# Mutating a minibinder against a TROVE domain-containing protein

The target was a TROVE domain-containing protein from Actinomycetes.

Target sequence: MRRSGSQFGLTDEQWAAAVGEVREVILDAAYDRRMTWYGEIASKVSAVRLDPHSSLMNYLLGAVFAGEHEAGRPALTSIVTHKHGDKEPGLGFYEMARDLGYRFEEPYVFWAKQVQDVFKLHGRPDRHI

Starting binder sequence: MNRELFERLAREEWPDVRVRAINYLHDGDSLPPKVDFEDDDGREYLGLAFREDDGSVFVVIARLH

Computed backbone of the complex, before any changes:
């Protein structure tokens, strides 16, 4: 599944840069075994104007998720959550997971397992399991 | 649940962190699925508990800052 930024008026270069920046912000958080949120991502992406509550944000996060899935890696975007309230990912995370072919009866269990796997893969090397 | 069970499992995951639970995000008779808490230094964390098909219980701890 491939997303592009054309519906948002972005060039392929702007789109690729924005996807890469979003991924890097999330990877930085994963290294520290830390959650991140839409506001932090929006504040650190410079390739495009990015509002934390926009359709563009959802599209970028989906592209990052699809890229990890295609590479056989866990759902990196599982650590992107609401800053306040339930501290879970938005519905777009679960919708994208189902679009990619993930099947799960309990969304919470699927999500928590992805978070664990992200930290195992990307977390600081000086932490055992 | 079992706040004591969650806190014991959290210490197994993060043995050097002194955990002081602040909030349970879900209450019930079983292990809470998630909770946010502070350590003695005021750092905030999110704890996620889940059970696998074989009955094993896991807790993953994430920083919130």
């Amino acid at each position: 599944m491939r997303r592009s930024g054309s519906q948002f008026g972005l060039t392929d270069e702007q789109w690729a840069a924005a996807v890469g920046e979003v991924r890097e912000v999330i990877l930085d958080a994963a290294y520290d075994r830390r959650m991140t949120w839409y506001g932090e991502i929006a504040s650190k992406v410079s390739a495009v104007r990015l509002d934390p509550h926009s359709s563009l944000m959802n599209y970028l996060l989906g592209a990052v998720f699809a890229g990890e899935h295609e590479a056989g890696r866990p759902a990196l975007t599982s650590i992107v959550t609401h800053k306040h309230g339930d501290k879970e990912p938005g519905l777009g995370f679960y919708e994208m997971a189902r679009d990619l072919g993930y099947r799960f009866e309990e969304p919470y269990v699927f999500w928590a397992k992805q978070v664990q796997d992200v930290f195992k893969l990307h977390g600081r090397p000086d932490r055992h399991i | 649940m079992n706040r004591e069970l969650f806190e014991r499992l959290a210490r197994e995951e993060w043995p050097d962190v002194r955990v002081r639970a602040i909030n349970y995000l879900h209450d019930g008779d079983s292990l809470p699925p998630k909770v946010d808490f502070e350590d003695d230094d005021g750092r905030e964390y999110l704890g996620l508990a889940f059970r696998e098909d074989d009955g094993s219980v896991f807790v993953v701890i994430a920083r919130l800052h």

Every structure and binding outcome here came from computed predictions, not from measurement.

## Design 1: p.Ala62Trp

Assessed against the target, p.Ala62Trp gave a large loss in predicted affinity relative to the starting design. The binder's Ala62, on strand 4, had rested against target Met35 and Phe119. Tryptophan also reached target Trp111 and Val115, but binder Pro33 lost its backbone hydrogen bond to target Tyr108, and binder Leu48 left Val115. The bulky ring probably pushed the surfaces out of alignment.

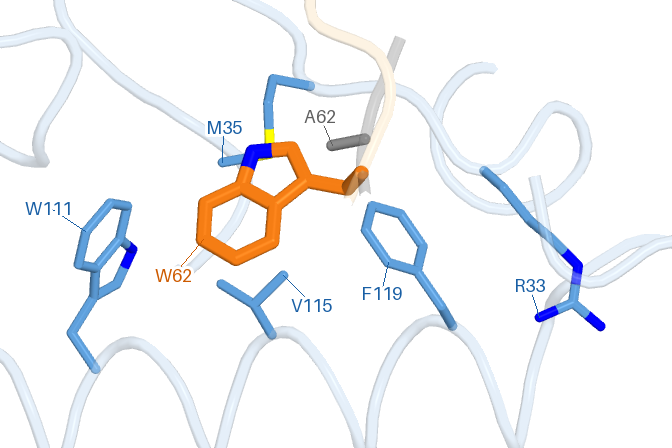
The p.Ala62Trp site, with the old side chain gray, the new one orange, and target residues including Met35, Trp111 and Phe119 blue. These views use one predicted model apiece and draw its polar contacts as dashes; the text counts only contacts that most of the models share.

## Design 2: p.Pro33Tyr and p.Leu48Ser

With p.Pro33Tyr and p.Leu48Ser, the predicted result was a far looser binder than the starting design. On strand 3, binder Leu48 had nestled among target Tyr108, Trp111, Ala112 and Val115, while Pro33 on binder strand 2 hydrogen-bonded to Tyr108. The variant could not be placed reliably. Small, polar serine seemed a poor match for that hydrophobic patch, although the tyrosine may have contributed.

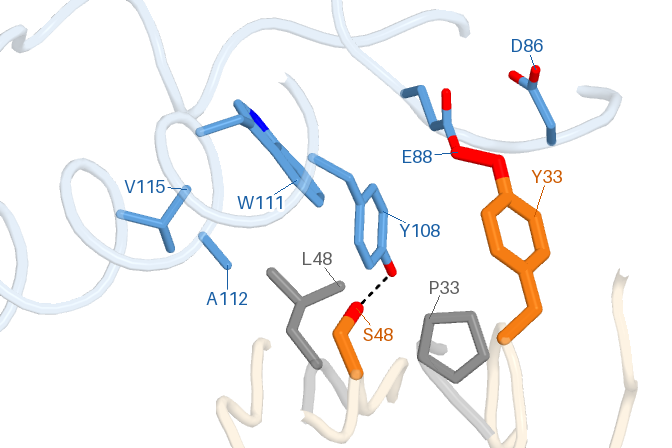
The p.Pro33Tyr and p.Leu48Ser sites with target Tyr108, Trp111, Ala112 and Val115.

## Design 3: p.Leu46Glu

For p.Leu46Glu, the computed verdict was a severely impaired binder compared with the start. Leu46, on binder strand 3, had leaned on target Lys87, and the mutant had no dependable binding geometry. Glutamate might look like a natural partner for that lysine, but target Asp86 and Glu88 flank it and may have repelled another acid.

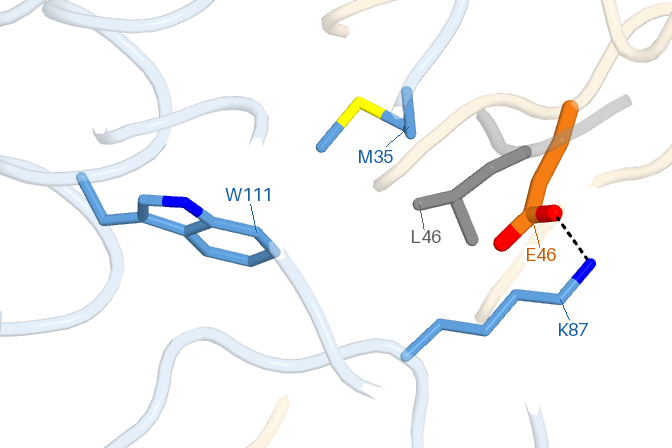
The p.Leu46Glu site with target Met35, Lys87 and Trp111.

## Design 4: p.Lys34Ala and p.Asp36Glu

The binder with p.Lys34Ala and p.Asp36Glu was expected to bind about as avidly as the starting design. On strand 2, alanine gave up the lysine's salt bridge to target Glu88 and its packing against Tyr108 and Trp111, only grazing Tyr108. Binder Glu36 preserved the salt bridge to target Lys87. New contacts, including a hydrogen bond from binder His26 to target Glu88, may have compensated. Neither mutation was kept.

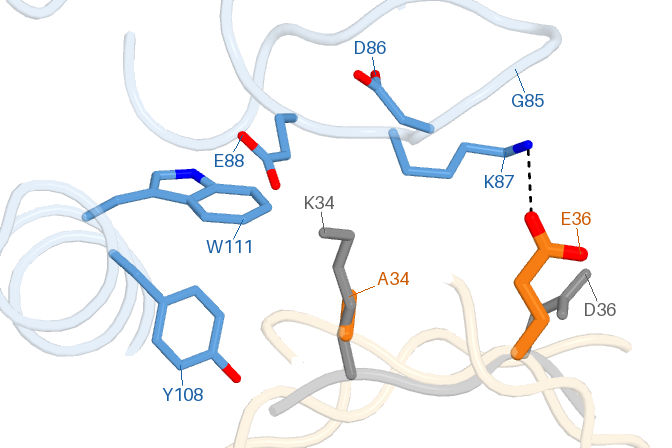
The p.Lys34Ala and p.Asp36Glu sites with target Lys87, Glu88, Tyr108 and Trp111.

## Design 5: p.Leu46Gln and p.Val60Leu

Versus the start, the variant with p.Leu46Gln and p.Val60Leu was predicted to be about equally good. Binder Gln46 replaced packing against target Lys87 with a hydrogen bond to its backbone, suggesting that glutamate's problem had been charge more than polarity. On binder strand 4, Leu60 covered target Val115, Gln116 and Phe119, as valine had. The start remained the best design so far.

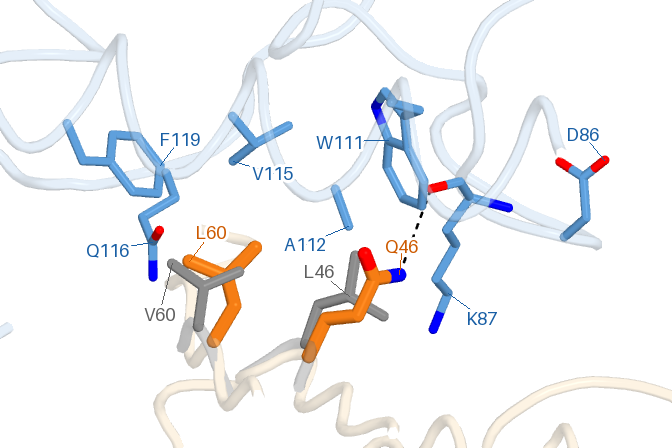
The p.Leu46Gln and p.Val60Leu sites with target Lys87, Val115, Gln116 and Phe119.

## Design 6: p.Glu13Thr and p.Trp14Leu

Together, p.Glu13Thr and p.Trp14Leu gave a gain in predicted affinity over the start. On binder helix 1, Glu13 had lacked a lasting partner, and threonine just brushed target His128. In the adjoining loop, leucine traded the tryptophan's contact with target Arg33 for one with Ile129. Binder Tyr45 and Ile61 also met Ile129, so a small hydrophobic cluster may have helped. Neither mutation was tested alone, and both were carried forward.

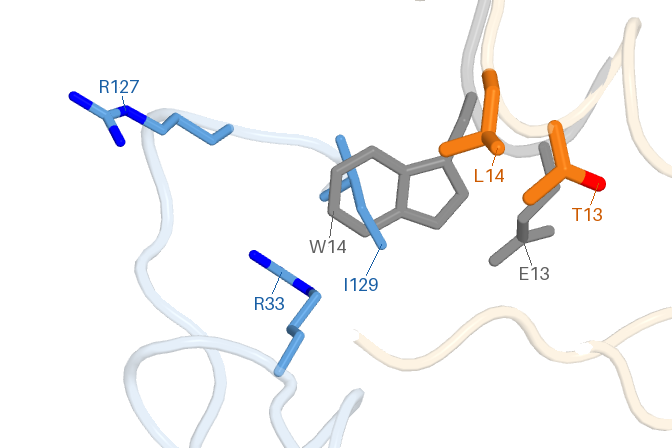
The p.Glu13Thr and p.Trp14Leu sites with target Arg33, Arg127 and Ile129.

## Design 7: p.Pro33Ala and p.Ile61Val

Adding p.Pro33Ala and p.Ile61Val produced a binder modelled as tighter than the best design so far. Binder Ala33 kept the backbone hydrogen bond to target Tyr108, while Val61 on binder strand 4 let go of target Ile129. Binder Leu25 and Pro32 gained packing against target Tyr108 and Val109, respectively, but binder Asp36 lost its salt bridge. These mixed changes did not clearly explain the gain. Both mutations were retained.

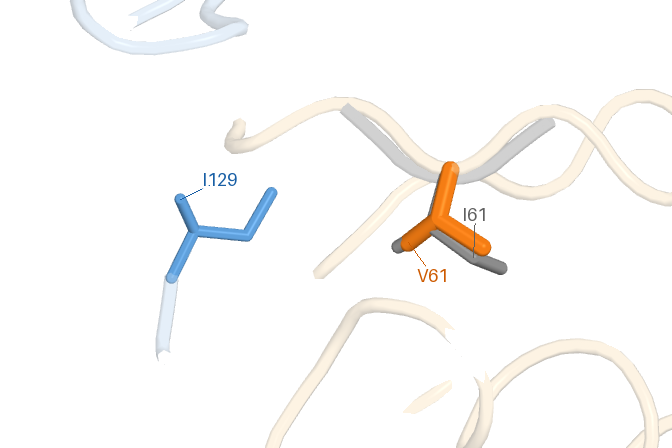
The p.Ile61Val site with target Ile129.

## Design 8: p.Arg63Tyr and p.Leu64Tyr

With p.Arg63Tyr and p.Leu64Tyr, the binder was expected to bind far less avidly than design 7. At the end of binder strand 4, Tyr63 kept the backbone hydrogen bonds to target Arg33 and Met35. In the following loop, Tyr64 lay against target Met35 and Lys87, just as leucine had. The nearly unchanged contacts left the loss unexplained.

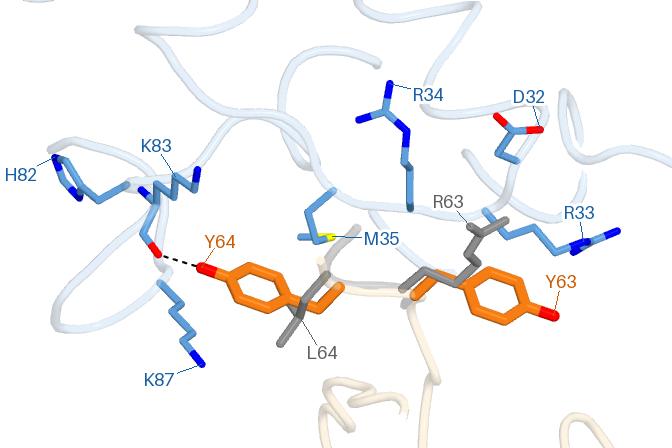
The p.Arg63Tyr and p.Leu64Tyr sites with target Arg33, Arg34, Met35 and Lys87.

## Design 9: p.Lys34Tyr and p.Leu64Asp

Against design 7, the variant with p.Lys34Tyr and p.Leu64Asp was predicted to be much the weaker binder. Binder Tyr34 lay against target Glu88, Tyr108 and Trp111, but lost the lysine's salt bridge to Glu88 and hydrogen bond to the target's Asp86 backbone. Binder Asp64 exchanged packing against target Met35 and Lys87 for a salt bridge to Lys87. That new charge pair apparently could not repay the combined losses.

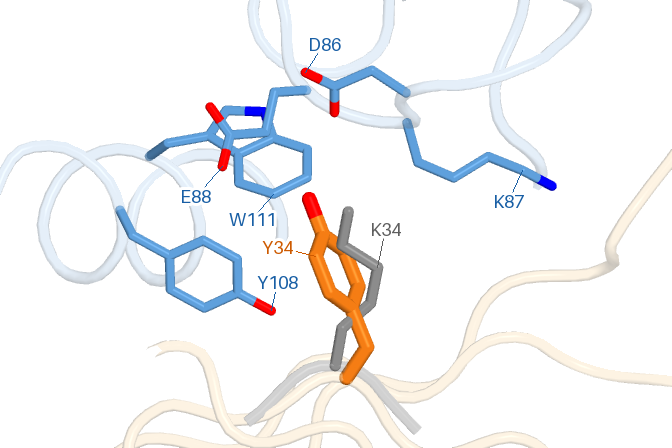
The p.Lys34Tyr site with target Asp86, Glu88, Tyr108 and Trp111.

## Design 10: p.Pro32Val and p.His65Arg

Compared with design 7, the variant with p.Pro32Val and p.His65Arg was modelled as a similarly good binder. Both positions lay in binder loops. Valine kept the proline's contact with target Tyr108 but not Val109, while arginine reached target Trp37, where histidine had only skimmed target Arg34. Gains and losses seemed to cancel, and neither mutation was kept.

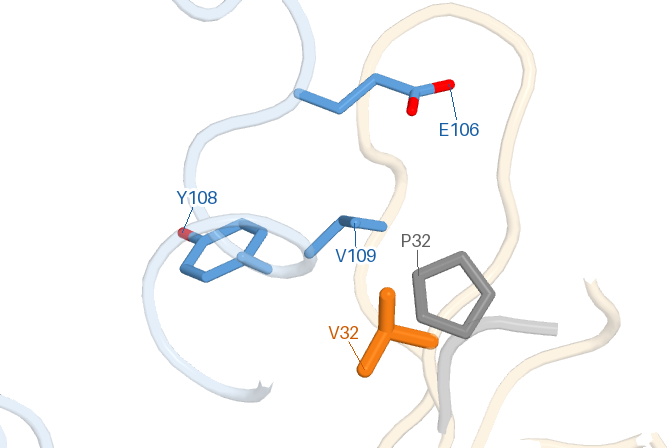
The p.Pro32Val site with target Glu106, Tyr108 and Val109.

## Design 11: p.Thr13Gln

The p.Thr13Gln mutation brought essentially no change in predicted affinity from design 7. The binder's threonine had lightly brushed target Arg127 and Ile129, and glutamine was just as marginal against Ile129. This helix position appeared to accept either neutral polar side chain, and threonine stayed.

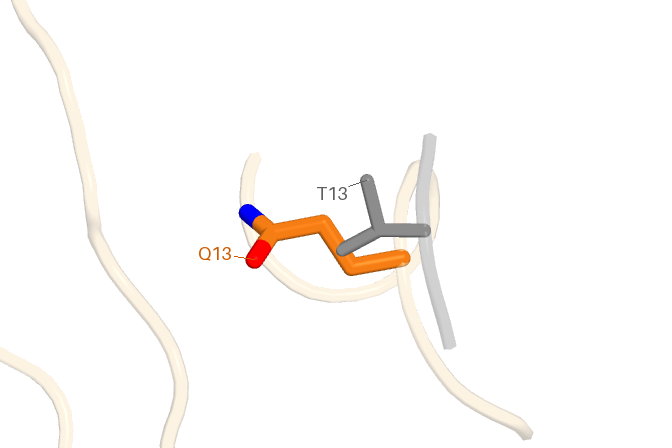
The p.Thr13Gln site, with no target residue near enough to be drawn.

## Design 12: p.Leu46Val and p.Leu48Val

With p.Leu46Val and p.Leu48Val, the computed result was a far looser binder than design 7. Binder position 46 made only glancing contact before and after, whereas Val48 lost target Val115 and gained Tyr108. Backbone hydrogen bonds also vanished between binder Ala33 and target Tyr108, and between binder Arg63 and target Arg33. Though still hydrophobic, the shorter valines may have changed how the whole sheet sat.

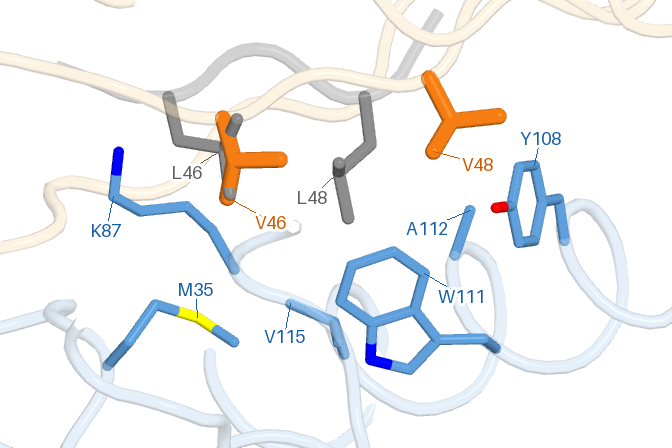
The p.Leu46Val and p.Leu48Val sites with target Lys87, Tyr108, Trp111 and Val115.

## Design 13: p.Leu14Trp

For p.Leu14Trp, the predicted verdict was an improved binder relative to design 7. The binder's restored tryptophan left target Ile129 for Arg33 and His128, whose flat side chains plausibly suited a broad aromatic ring. This hinted that the gain in design 6 had come from position 13, although the surrounding sequence had since changed. This variant became the best design so far.

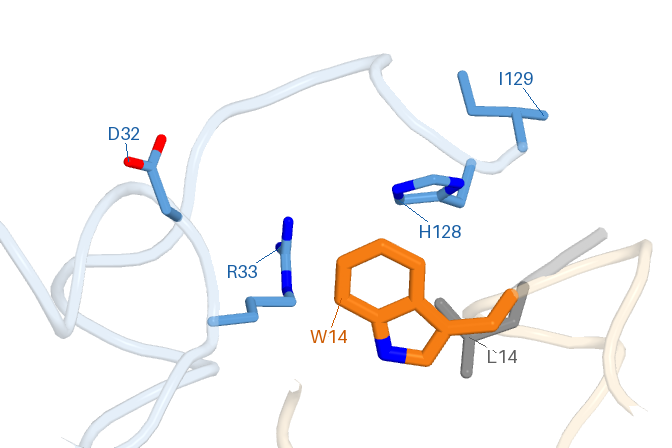
The p.Leu14Trp site with target Arg33, His128 and Ile129.

## Design 14: p.Lys34Phe and p.Val60His

The binder carrying p.Lys34Phe and p.Val60His was expected to bind far less avidly than design 13. No trustworthy arrangement of the complex emerged. Phenylalanine could not reproduce the lysine's salt bridge to target Glu88, and the more polar histidine may have fitted poorly where valine had met target Val115 and Phe119. Either or both could have been responsible.

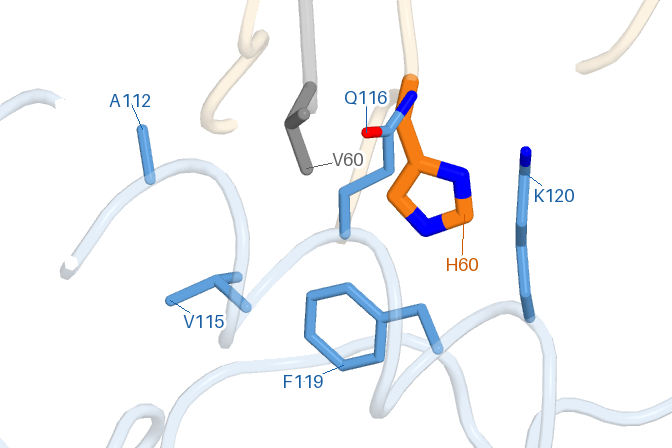
The p.Val60His site with target Val115, Gln116 and Phe119.

## Design 15: p.Arg20Val

Versus design 13, the p.Arg20Val variant was predicted to bind about equally well. Position 20, on binder strand 1, made no persistent contact with the target as either residue, which probably explained why removing the charge mattered so little. Arginine was retained.

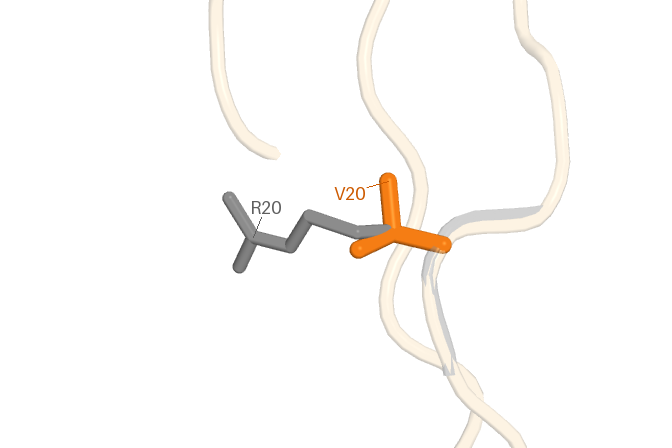
The p.Arg20Val site, with no target residue close enough to show.

## Design 16: p.Leu64Pro

The p.Leu64Pro mutation brought a loss in predicted affinity relative to design 13. The binder's leucine had covered target Met35 and Lys87, but proline held on to neither, probably because its compact ring lacked the reach and constrained the loop. A new contact between binder His65 and target Trp37 did not appear to make up the difference.

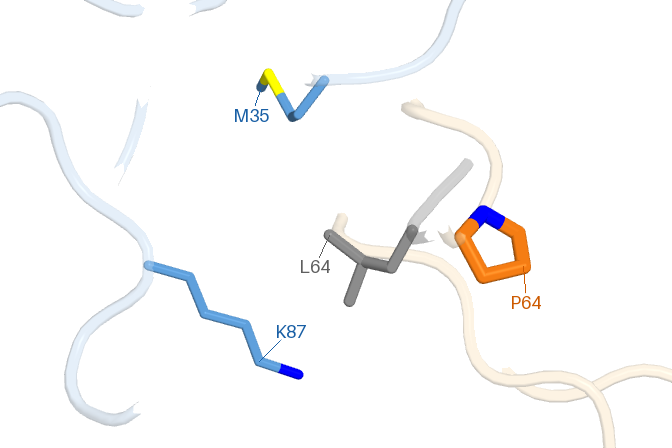
The p.Leu64Pro site with target Met35 and Lys87.

## Design 17: p.Leu25Trp and p.Phe50Asp

Combining p.Leu25Trp and p.Phe50Asp produced a binder modelled as far looser than design 13. Binder loop residue 25 moved from target Tyr108 to Gly85 and Asp86. On binder strand 3, Phe50 had spanned target Val109, Ala112 and Lys113, whereas aspartate scarcely reached Val109 and formed no salt bridge with Lys113. Losing that aromatic cover was a likely cost, though it could not be separated from the loop change.

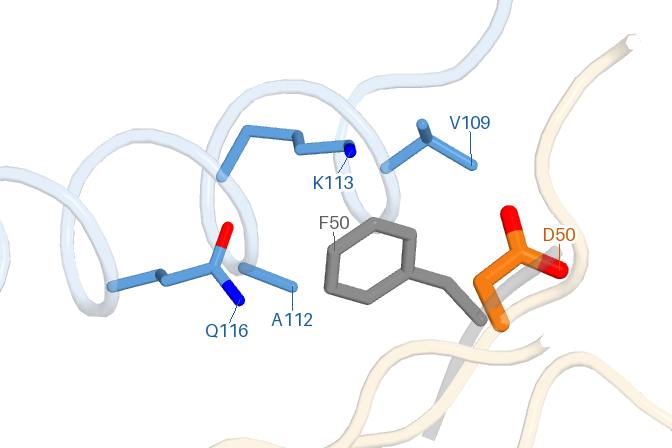
The p.Phe50Asp site with target Val109, Ala112 and Lys113.

## The best design overall

Design 13 ranked highest, with far better predicted binding than the start. Its net mutations were p.Glu13Thr, p.Pro33Ala and p.Ile61Val.

Final binder sequence: MNRELFERLARETWPDVRVRAINYLHDGDSLPAKVDFEDDDGREYLGLAFREDDGSVFVVVARLH

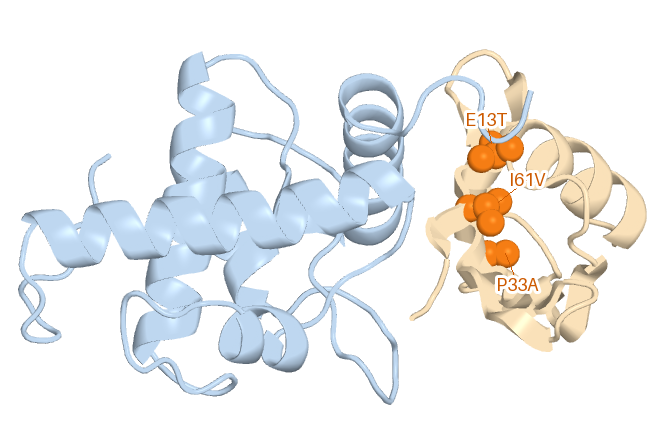
The final complex, with the target pale blue, the binder pale orange, and side chains that differ from the start as orange spheres.

## What this target wants from a binder

The predictions favored a hydrophobic sheet face against the target's helical surface from Tyr108 to Phe119. On the binder, that meant leucine at 48, phenylalanine at 50, valine or leucine at 60, and a small alanine at 62. Around this core, the best design used Trp14 against target Arg33 and His128, and binder Leu64 against target Met35 and Lys87.

Backbone hydrogen bonds tied binder Ala33 to target Tyr108, and binder Arg63 to target Arg33 and Met35. Binder Lys34 and Glu52 paired with target Glu88 and Lys113, respectively, although Lys34 was dispensable in one double mutant. Binder positions 13 and 20 allowed some variation.

On the binder, the predictions argued most directly against bulk at 62, negative charge at 46 and proline at 64. With less certainty, because the mutations came in pairs, they also disfavored shorter or polar residues at 48 and 50, histidine at 60, aromatics at 34, 63 and 64, and trading the packing at 64 for a salt bridge.